Student: The target is a GyrI-like small molecule binding domain-containing protein.

Its sequence is: MNMLEMVDAYFQDAGLYDGWTSQLQFWNDTGDGNEQFIVLQSNGGTQVMDELGGDFYFSLYVVGKHGQYNVADVDAKALEIIEYIKTHPIDSCVNYIQLQAPLGRPMLTEEKRPVHELLLRVVK

The starting nanobody is: QLQLVESGGGLVQAGGSLRLSCTASGSGGYLGWFRQGPGKEREFVAVIEWNGGNTYYVDSVKGRFTISRDNAKNTLYLQMNSLKSEDTAVYYCAASENPVFVGAYWGKGTRVTVSS

The predicted pose of the binder on its target:
């Protein structure tokens, strides 16, 4: 199981994807304005030196339904994920996971889906 | 300067083929095709990473559509084979630094009509 799959399992096992369409690396926007997504993207990492662990970086995109008025749902999901990470920084899926930056302002897609990006550092 | 200009749309019979082109200068990120059918919202079709050439397709077009890029010509392509009436749409080229196309550049679109 590669690091992307391990981090995906961390969120899946926590139930954090419940009610959201989870996707890996690429966003498949189905065009359904009532669908909301969580997209996990790998952003590279440092190589393991002499079989030591390494740092792996990810972006988790929380993508709301059509309409910027859905920002509250996206905020709430992002904060839920952040709280889970803070209270469960180690588990059977990951050796260590942390949020790299405070939650920023939400962004909007062309269809006005609110989006938060969570920047993650994961240690193997 | 990123510039997106689509071409290659037209009227085609079901089972036919079309090749869409998009002139896209720039670097890094993701190049993709989206489409908007009559009375529908815009939806994802295919994407290619600028570096490495990894591709991803919506299930409904897998095996029929091929996204590709000619680096020398700064051109993104969508080869559409075995076209179906449900493929009728305006097809948009897009470029973004992120996989969810926030802050993306979009072309004006090219119309594809598939008649039965």
């Amino acid at each position: 199981m590669n690091m992307l799959e391990m981090v995906d399992a961390y969120f899946q096992d926590a139930g954090l994807y419940d009610g959201w369409t989870s996707q890996l690396q690429f966003w498949n926007d189905t065009g359904d304005g009532n669908e909301q997504f969580i997209v996990l993207q790998s952003n590279g990492g440092t190589q393991v030196m002499d079989e030591l662990g390494g740092d792996f970086y990810f972006s988790l995109y929380v993508v709301g339904k059509h309409g910027q008025y859905n920002v509250a749902d996206v905020d709430a999901k992002a904060l839920e994920i952040i709280e889970y990470i803070k209270t469960h920084p180690i588990d059977s899926c990951v050796n260590y996971i942390q949020l790299q930056a405070p939650l920023g302002r939400p962004m909007l897609t062309e269809e006005k889906r609110p989006v938060h990006e969570l920047l993650l550092r994961v240690v193997k | 300067q990123l510039q997106l200009v689509e071409s290659g749309g037209g009227l085609v019979q079901a089972g036919g083929s079309l090749r869409l082109s998009c002139t896209a200068s720039g670097s890094g990120g993701y190049l993709g095709w989206f489409r908007q059918g009559p009375g529908k919202e815009r939806e994802f079709v295919a994407v290619i990473e600028w570096n490495g050439g990894n591709t991803y397709y919506v299930d409904s077009v897998k095996g029929r559509f091929t996204i590709s890029r000619d680096n020398a010509k700064n051109t993104l392509y969508l080869q559409m084979n075995s076209l179906k009436s449900e493929d009728t749409a305006v097809y948009y080229c897009a470029a973004s630094e992120n996989p969810v196309f926030v802050g993306a550049y979009w072309g004006k679109g090219t119309r594809v009509t598939v008649s039965s």

Tutor: All structures here are predicted, and every binding outcome is inferred from them rather than measured.

Student: Does Y56L/N98I leave the nanobody binding better or worse than the starting design?

Tutor: Far worse, by prediction, so the starting design stays. Binder position 56 still touches target F26, and position 98 still touches target Y61. Leucine may be a poor replacement for an aromatic ring beside F26, but the substitutions come together, so neither can be blamed alone.

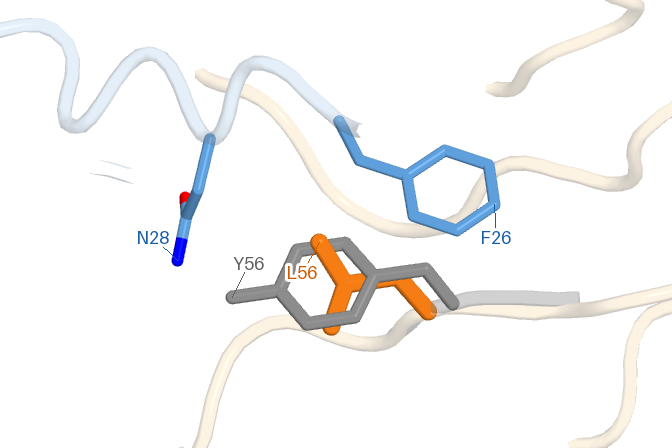
Y56L is shown with the old side chain in gray, the new one in orange, and target F26 and N28 in blue. Here and below, any dashes link polar atoms that lie close in one sampled model; the text goes by what most predictions agree on, which may be fewer bonds.

Student: Is G29K likely to make the binder stickier?

Tutor: Yes, it is predicted to be stickier, and this variant becomes the best design so far. Neither glycine nor lysine makes a lasting contact with the target here, so the contacts don't explain the gain.

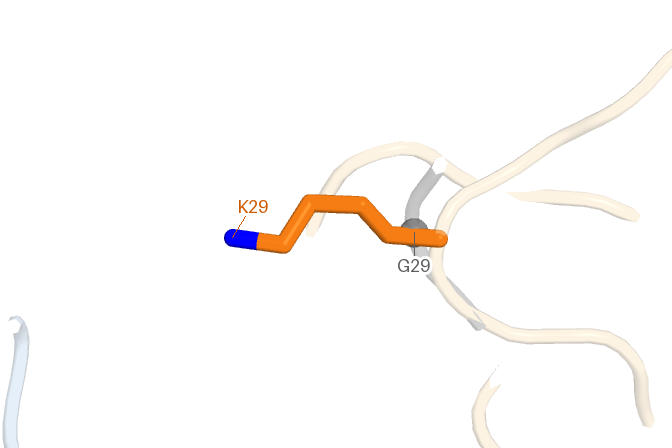
G29K is shown with no target residue near enough to draw.

Student: With K29 kept, where does L31M/N98T belong: stronger binder, weaker binder or no change?

Tutor: Stronger in the predictions, and both substitutions carry forward. Binder position 31 has no consistent target contact before or after, while threonine at 98 rests against target Y61 as asparagine does. The unchanged contacts leave open which substitution helps, and why.

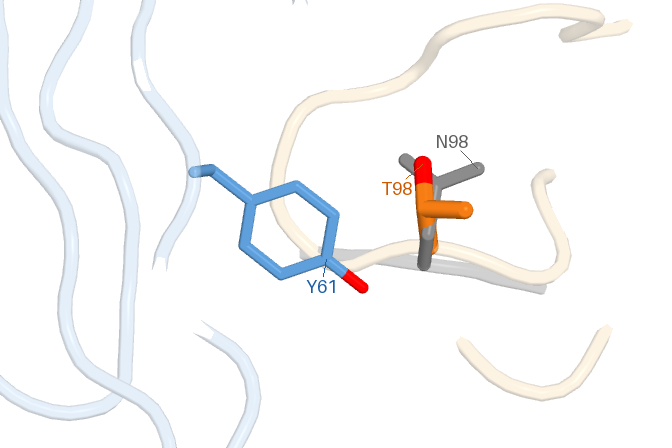
N98T is shown beside target Y61.

Student: Does Y30L help or hurt?

Tutor: It hurts predicted binding badly. Binder Y30 lies against target F26 and hydrogen-bonds to target Q41, whereas the leucine variant cannot be placed reliably on the target. Leucine is shorter and has no hydroxyl, so the lost reach and hydrogen bond are plausible causes.

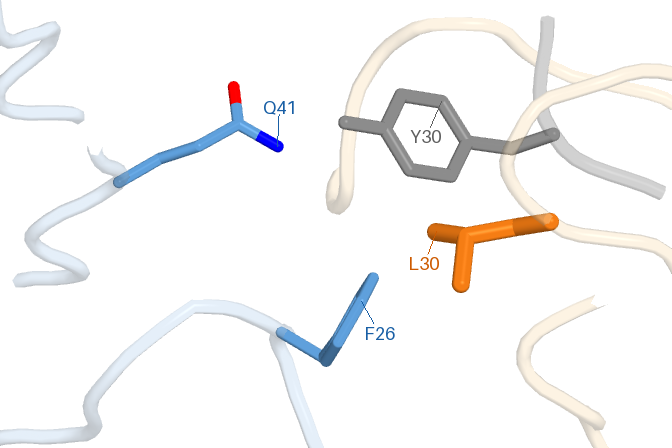
Y30L is shown with target F26 and Q41.

Student: Tell me whether T98Y binds better or worse than the best design so far.

Tutor: Better, as modelled, and it is kept. Tyrosine preserves threonine's contact with target Y61 and also reaches target M107, so its larger ring probably covers more hydrophobic surface. Elsewhere, binder V102 gains contact with target L108, while binder Y30 loses target F26.

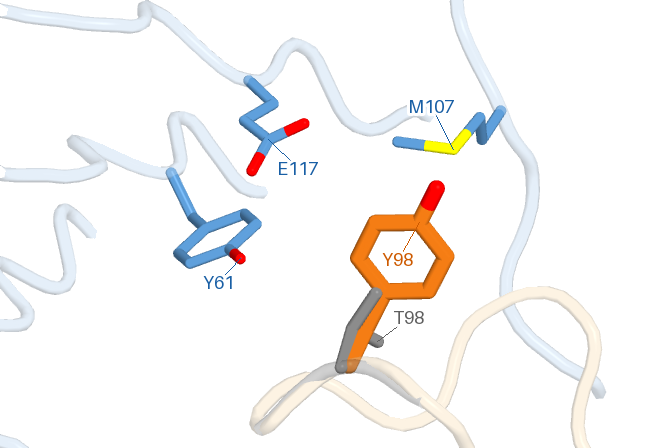
T98Y is shown with target Y61, M107 and E117.

Student: Should P99H make the binder stickier?

Tutor: No, it is expected to be much less sticky. Proline sits against target Q41 and Y61. Histidine keeps those and adds target F26, W27 and V39, but the neighboring binder V100 loses target V39 and V63. The larger residue may displace that valine, or the loop may need proline's rigidity.

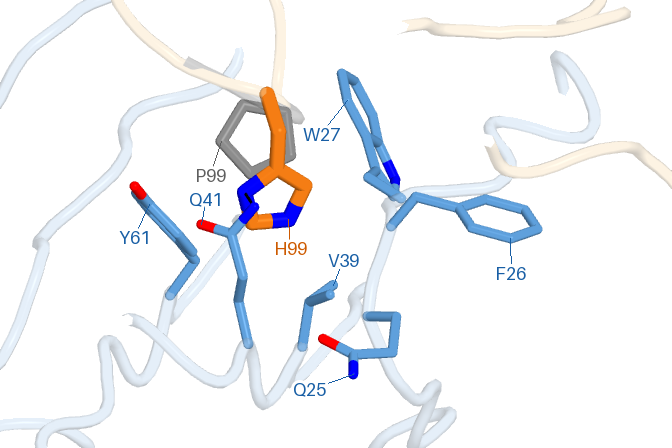
P99H is shown among target Q25, F26, W27, V39, Q41 and Y61.

Student: Would you class V100I as stronger, weaker or unchanged?

Tutor: Weaker, by prediction. Valine nestles among target W27, V39, Y61 and V63, a hydrophobic patch mostly on strands. Isoleucine trades V63 for target V115, and binder V102 loses target L108. This suggests a fit so close that even an extra carbon shifts the loop.

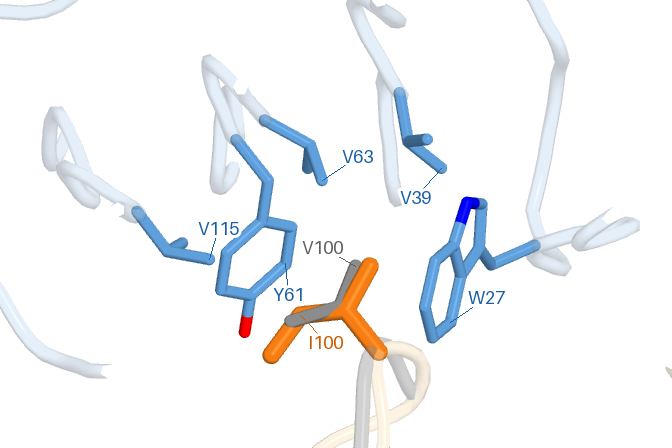
V100I is shown with target W27, V39, Y61, V63 and V115.

Student: Does Y56E help or hurt?

Tutor: It hurts modelled binding greatly. Tyrosine lies against target loop residues F26 and N28, while glutamate keeps only F26. Other binder residues pick up F26, but binder E41, Y98 and V100 lose target G31, M107 and V39, respectively. A charged carboxylate probably suits this aromatic neighbor less well than a ring does.

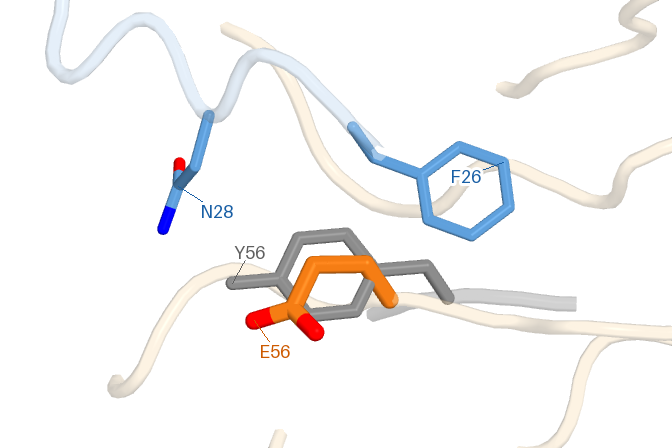
Y56E is shown beside target F26 and N28.

Student: Is binding better or worse with V100W?

Tutor: Far worse in the predictions. Valine's seat among target W27, V39, Y61 and V63 gives way to an uncertain placement of the whole binder. Tryptophan is hydrophobic too, but probably much too bulky for that space.

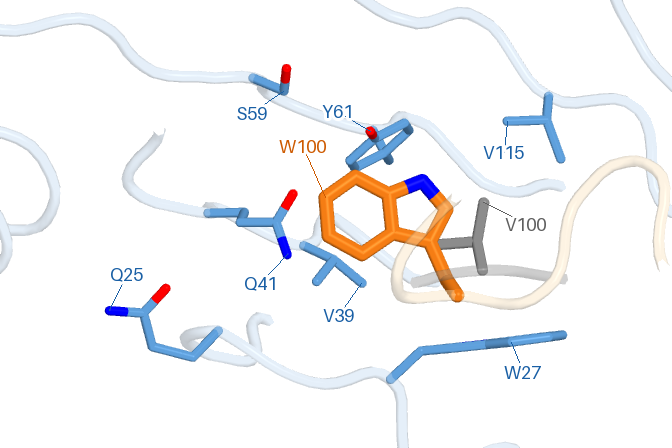
V100W, laid onto the earlier design's pose, is shown with target Q25, W27, V39, Q41, S59, Y61 and V115.

Student: Is V102L likely to be stickier?

Tutor: No, it is computed to be far less sticky. Valine contacts target M107, L108, T109 and V115, all on strands. Leucine loses L108, and binder V100 loses target V63. Leucine is longer and branches farther from the backbone, which may keep the loop from settling against those strands.

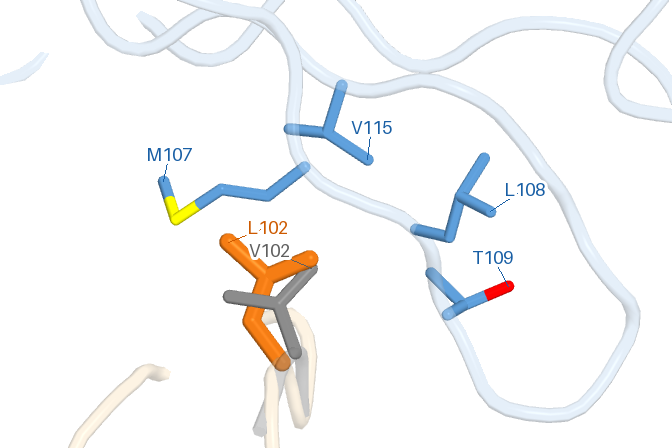
V102L is shown with target M107, L108, T109 and V115.

Student: Sort V102W for me: stronger, weaker or no change?

Tutor: A much weaker binder, by prediction. Valine fits against target M107, L108, T109 and V115, but with tryptophan no dependable bound arrangement emerges. There is probably too little room for its fused rings.

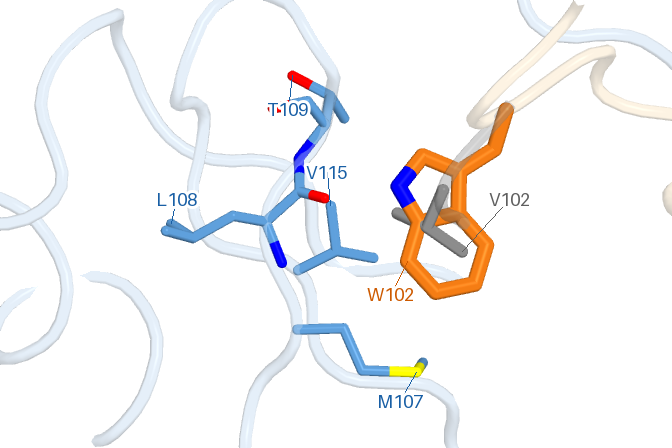
V102W is shown with target M107, L108, T109 and V115.

Student: And V47W, does it help or hurt?

Tutor: It severely hurts predicted binding. Binder V47 touches target F26, as binder Y56 does, and with tryptophan the binder's position becomes uncertain. The large side chain may take up the space that F26 needs.

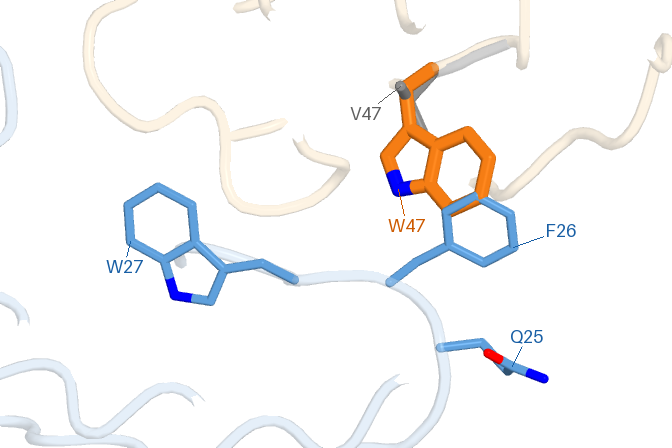
V47W, laid onto the earlier design's pose, is shown with target Q25, F26 and W27.

Student: Does V102F bind better or worse than the best design so far?

Tutor: Far worse, as modelled. Where valine sits against target M107, L108, T109 and V115, phenylalanine yields no trustworthy complex. Together with leucine and tryptophan, it suggests that compact shape matters more here than added hydrophobic surface.

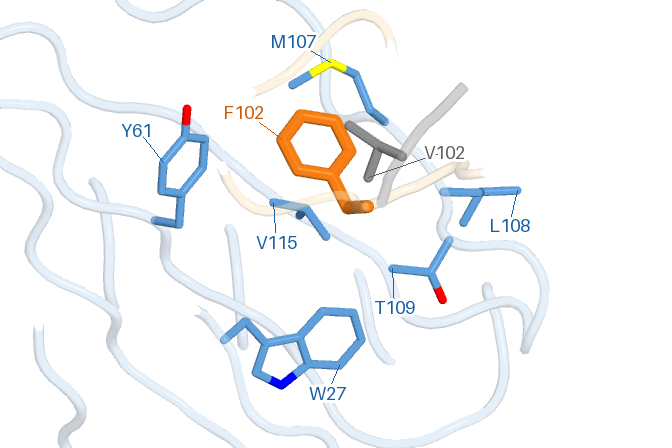
V102F is shown among target W27, Y61, M107, L108, T109 and V115.

Student: Would V100L make the binder stickier?

Tutor: No, it is predicted to be much less sticky. The placement is too uncertain to say what replaces valine's contacts with target W27, V39, Y61 and V63. Isoleucine is the same size as leucine yet costs less, so branching next to the backbone, as in valine, may matter.

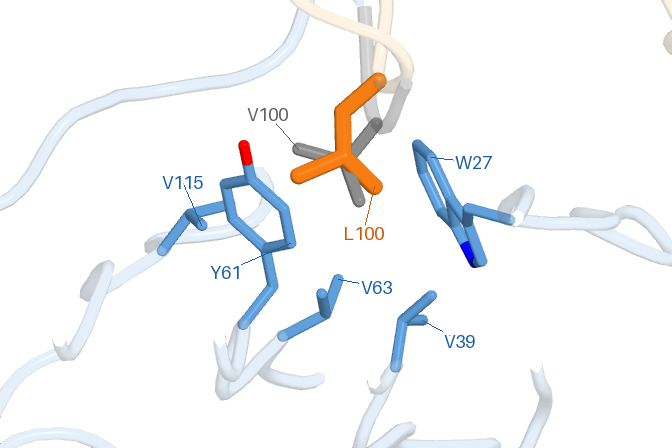
V100L is shown with target W27, V39, Y61, V63 and V115.

Student: Is N54R/Y56G a stronger binder, a weaker one or no different?

Tutor: Weaker in the predictions. Arginine at binder position 54 leans on target F26, which asparagine only grazes, and binder Y30 regains F26 too. Glycine at 56 gives up tyrosine's contact with target N28 and hardly reaches F26. Arginine may partly make up for the missing ring, though no variant tests either substitution alone.

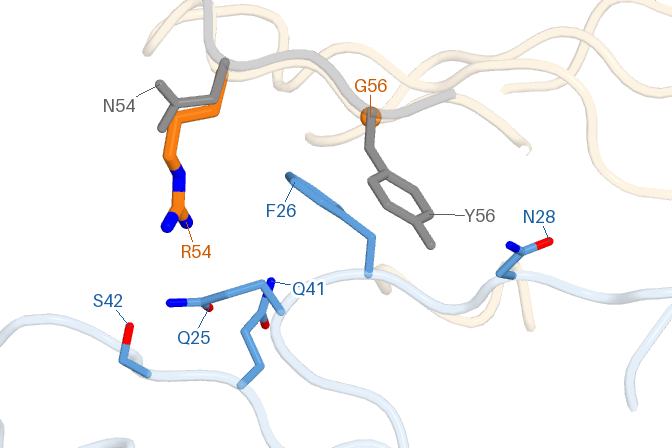
N54R/Y56G is shown with target Q25, F26, N28, Q41 and S42.

Student: Does Y30Q help or hurt?

Tutor: It sharply hurts predicted binding. Tyrosine hydrogen-bonds to target Q41, while the glutamine variant has no well-defined position on the target. Glutamine can form hydrogen bonds too, so tyrosine's reach or rigid ring probably matters as well.

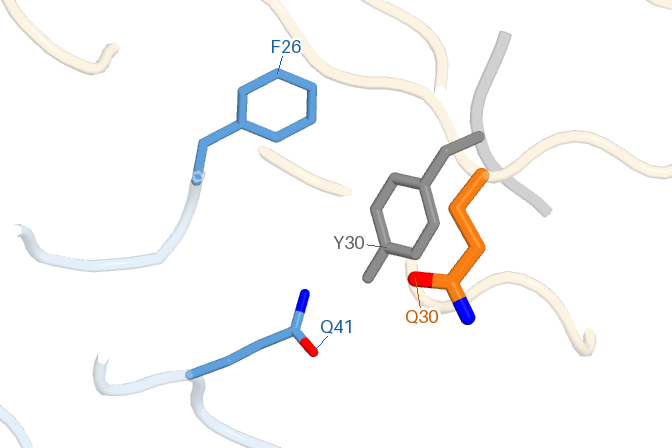
Y30Q is shown with target F26 and Q41.

Student: Which design is best overall?

Tutor: The one carrying G29K/L31M/N98Y, which is predicted to bind far better than the start and has a confidently modelled interface.

Its sequence is: QLQLVESGGGLVQAGGSLRLSCTASGSGKYMGWFRQGPGKEREFVAVIEWNGGNTYYVDSVKGRFTISRDNAKNTLYLQMNSLKSEDTAVYYCAASEYPVFVGAYWGKGTRVTVSS

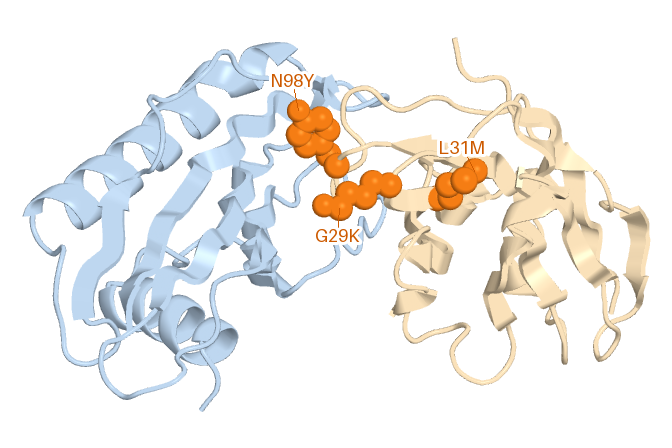
The final complex is shown with the target in pale blue, the binder in pale orange, and the G29K/L31M/N98Y side chains as orange spheres.

Student: What does this target want from a binder?

Tutor: The predictions favor compact hydrophobic side chains against its strands: binder V100 among target W27, V39, Y61 and V63, and binder V102 against target M107, L108, T109 and V115. Beside them, they favor proline at 99 and a tyrosine at 98 that spans target Y61 and M107. They also favor binder Y30 hydrogen-bonding to target Q41, and a small V47 and aromatic Y56 meeting target F26.

The modelled interface includes other loop contacts that no substitution tests. Binder F44 touches target N28 and forms a backbone hydrogen bond with target D29, binder R42 forms a salt bridge with target E111, binder E41 meets target G31 and H66, and binder W106 rests on target E110.

On the binder, the predictions argue against enlarging the valines at 47, 100 and 102, putting histidine at 99, or giving up the tyrosines at 30 and 56.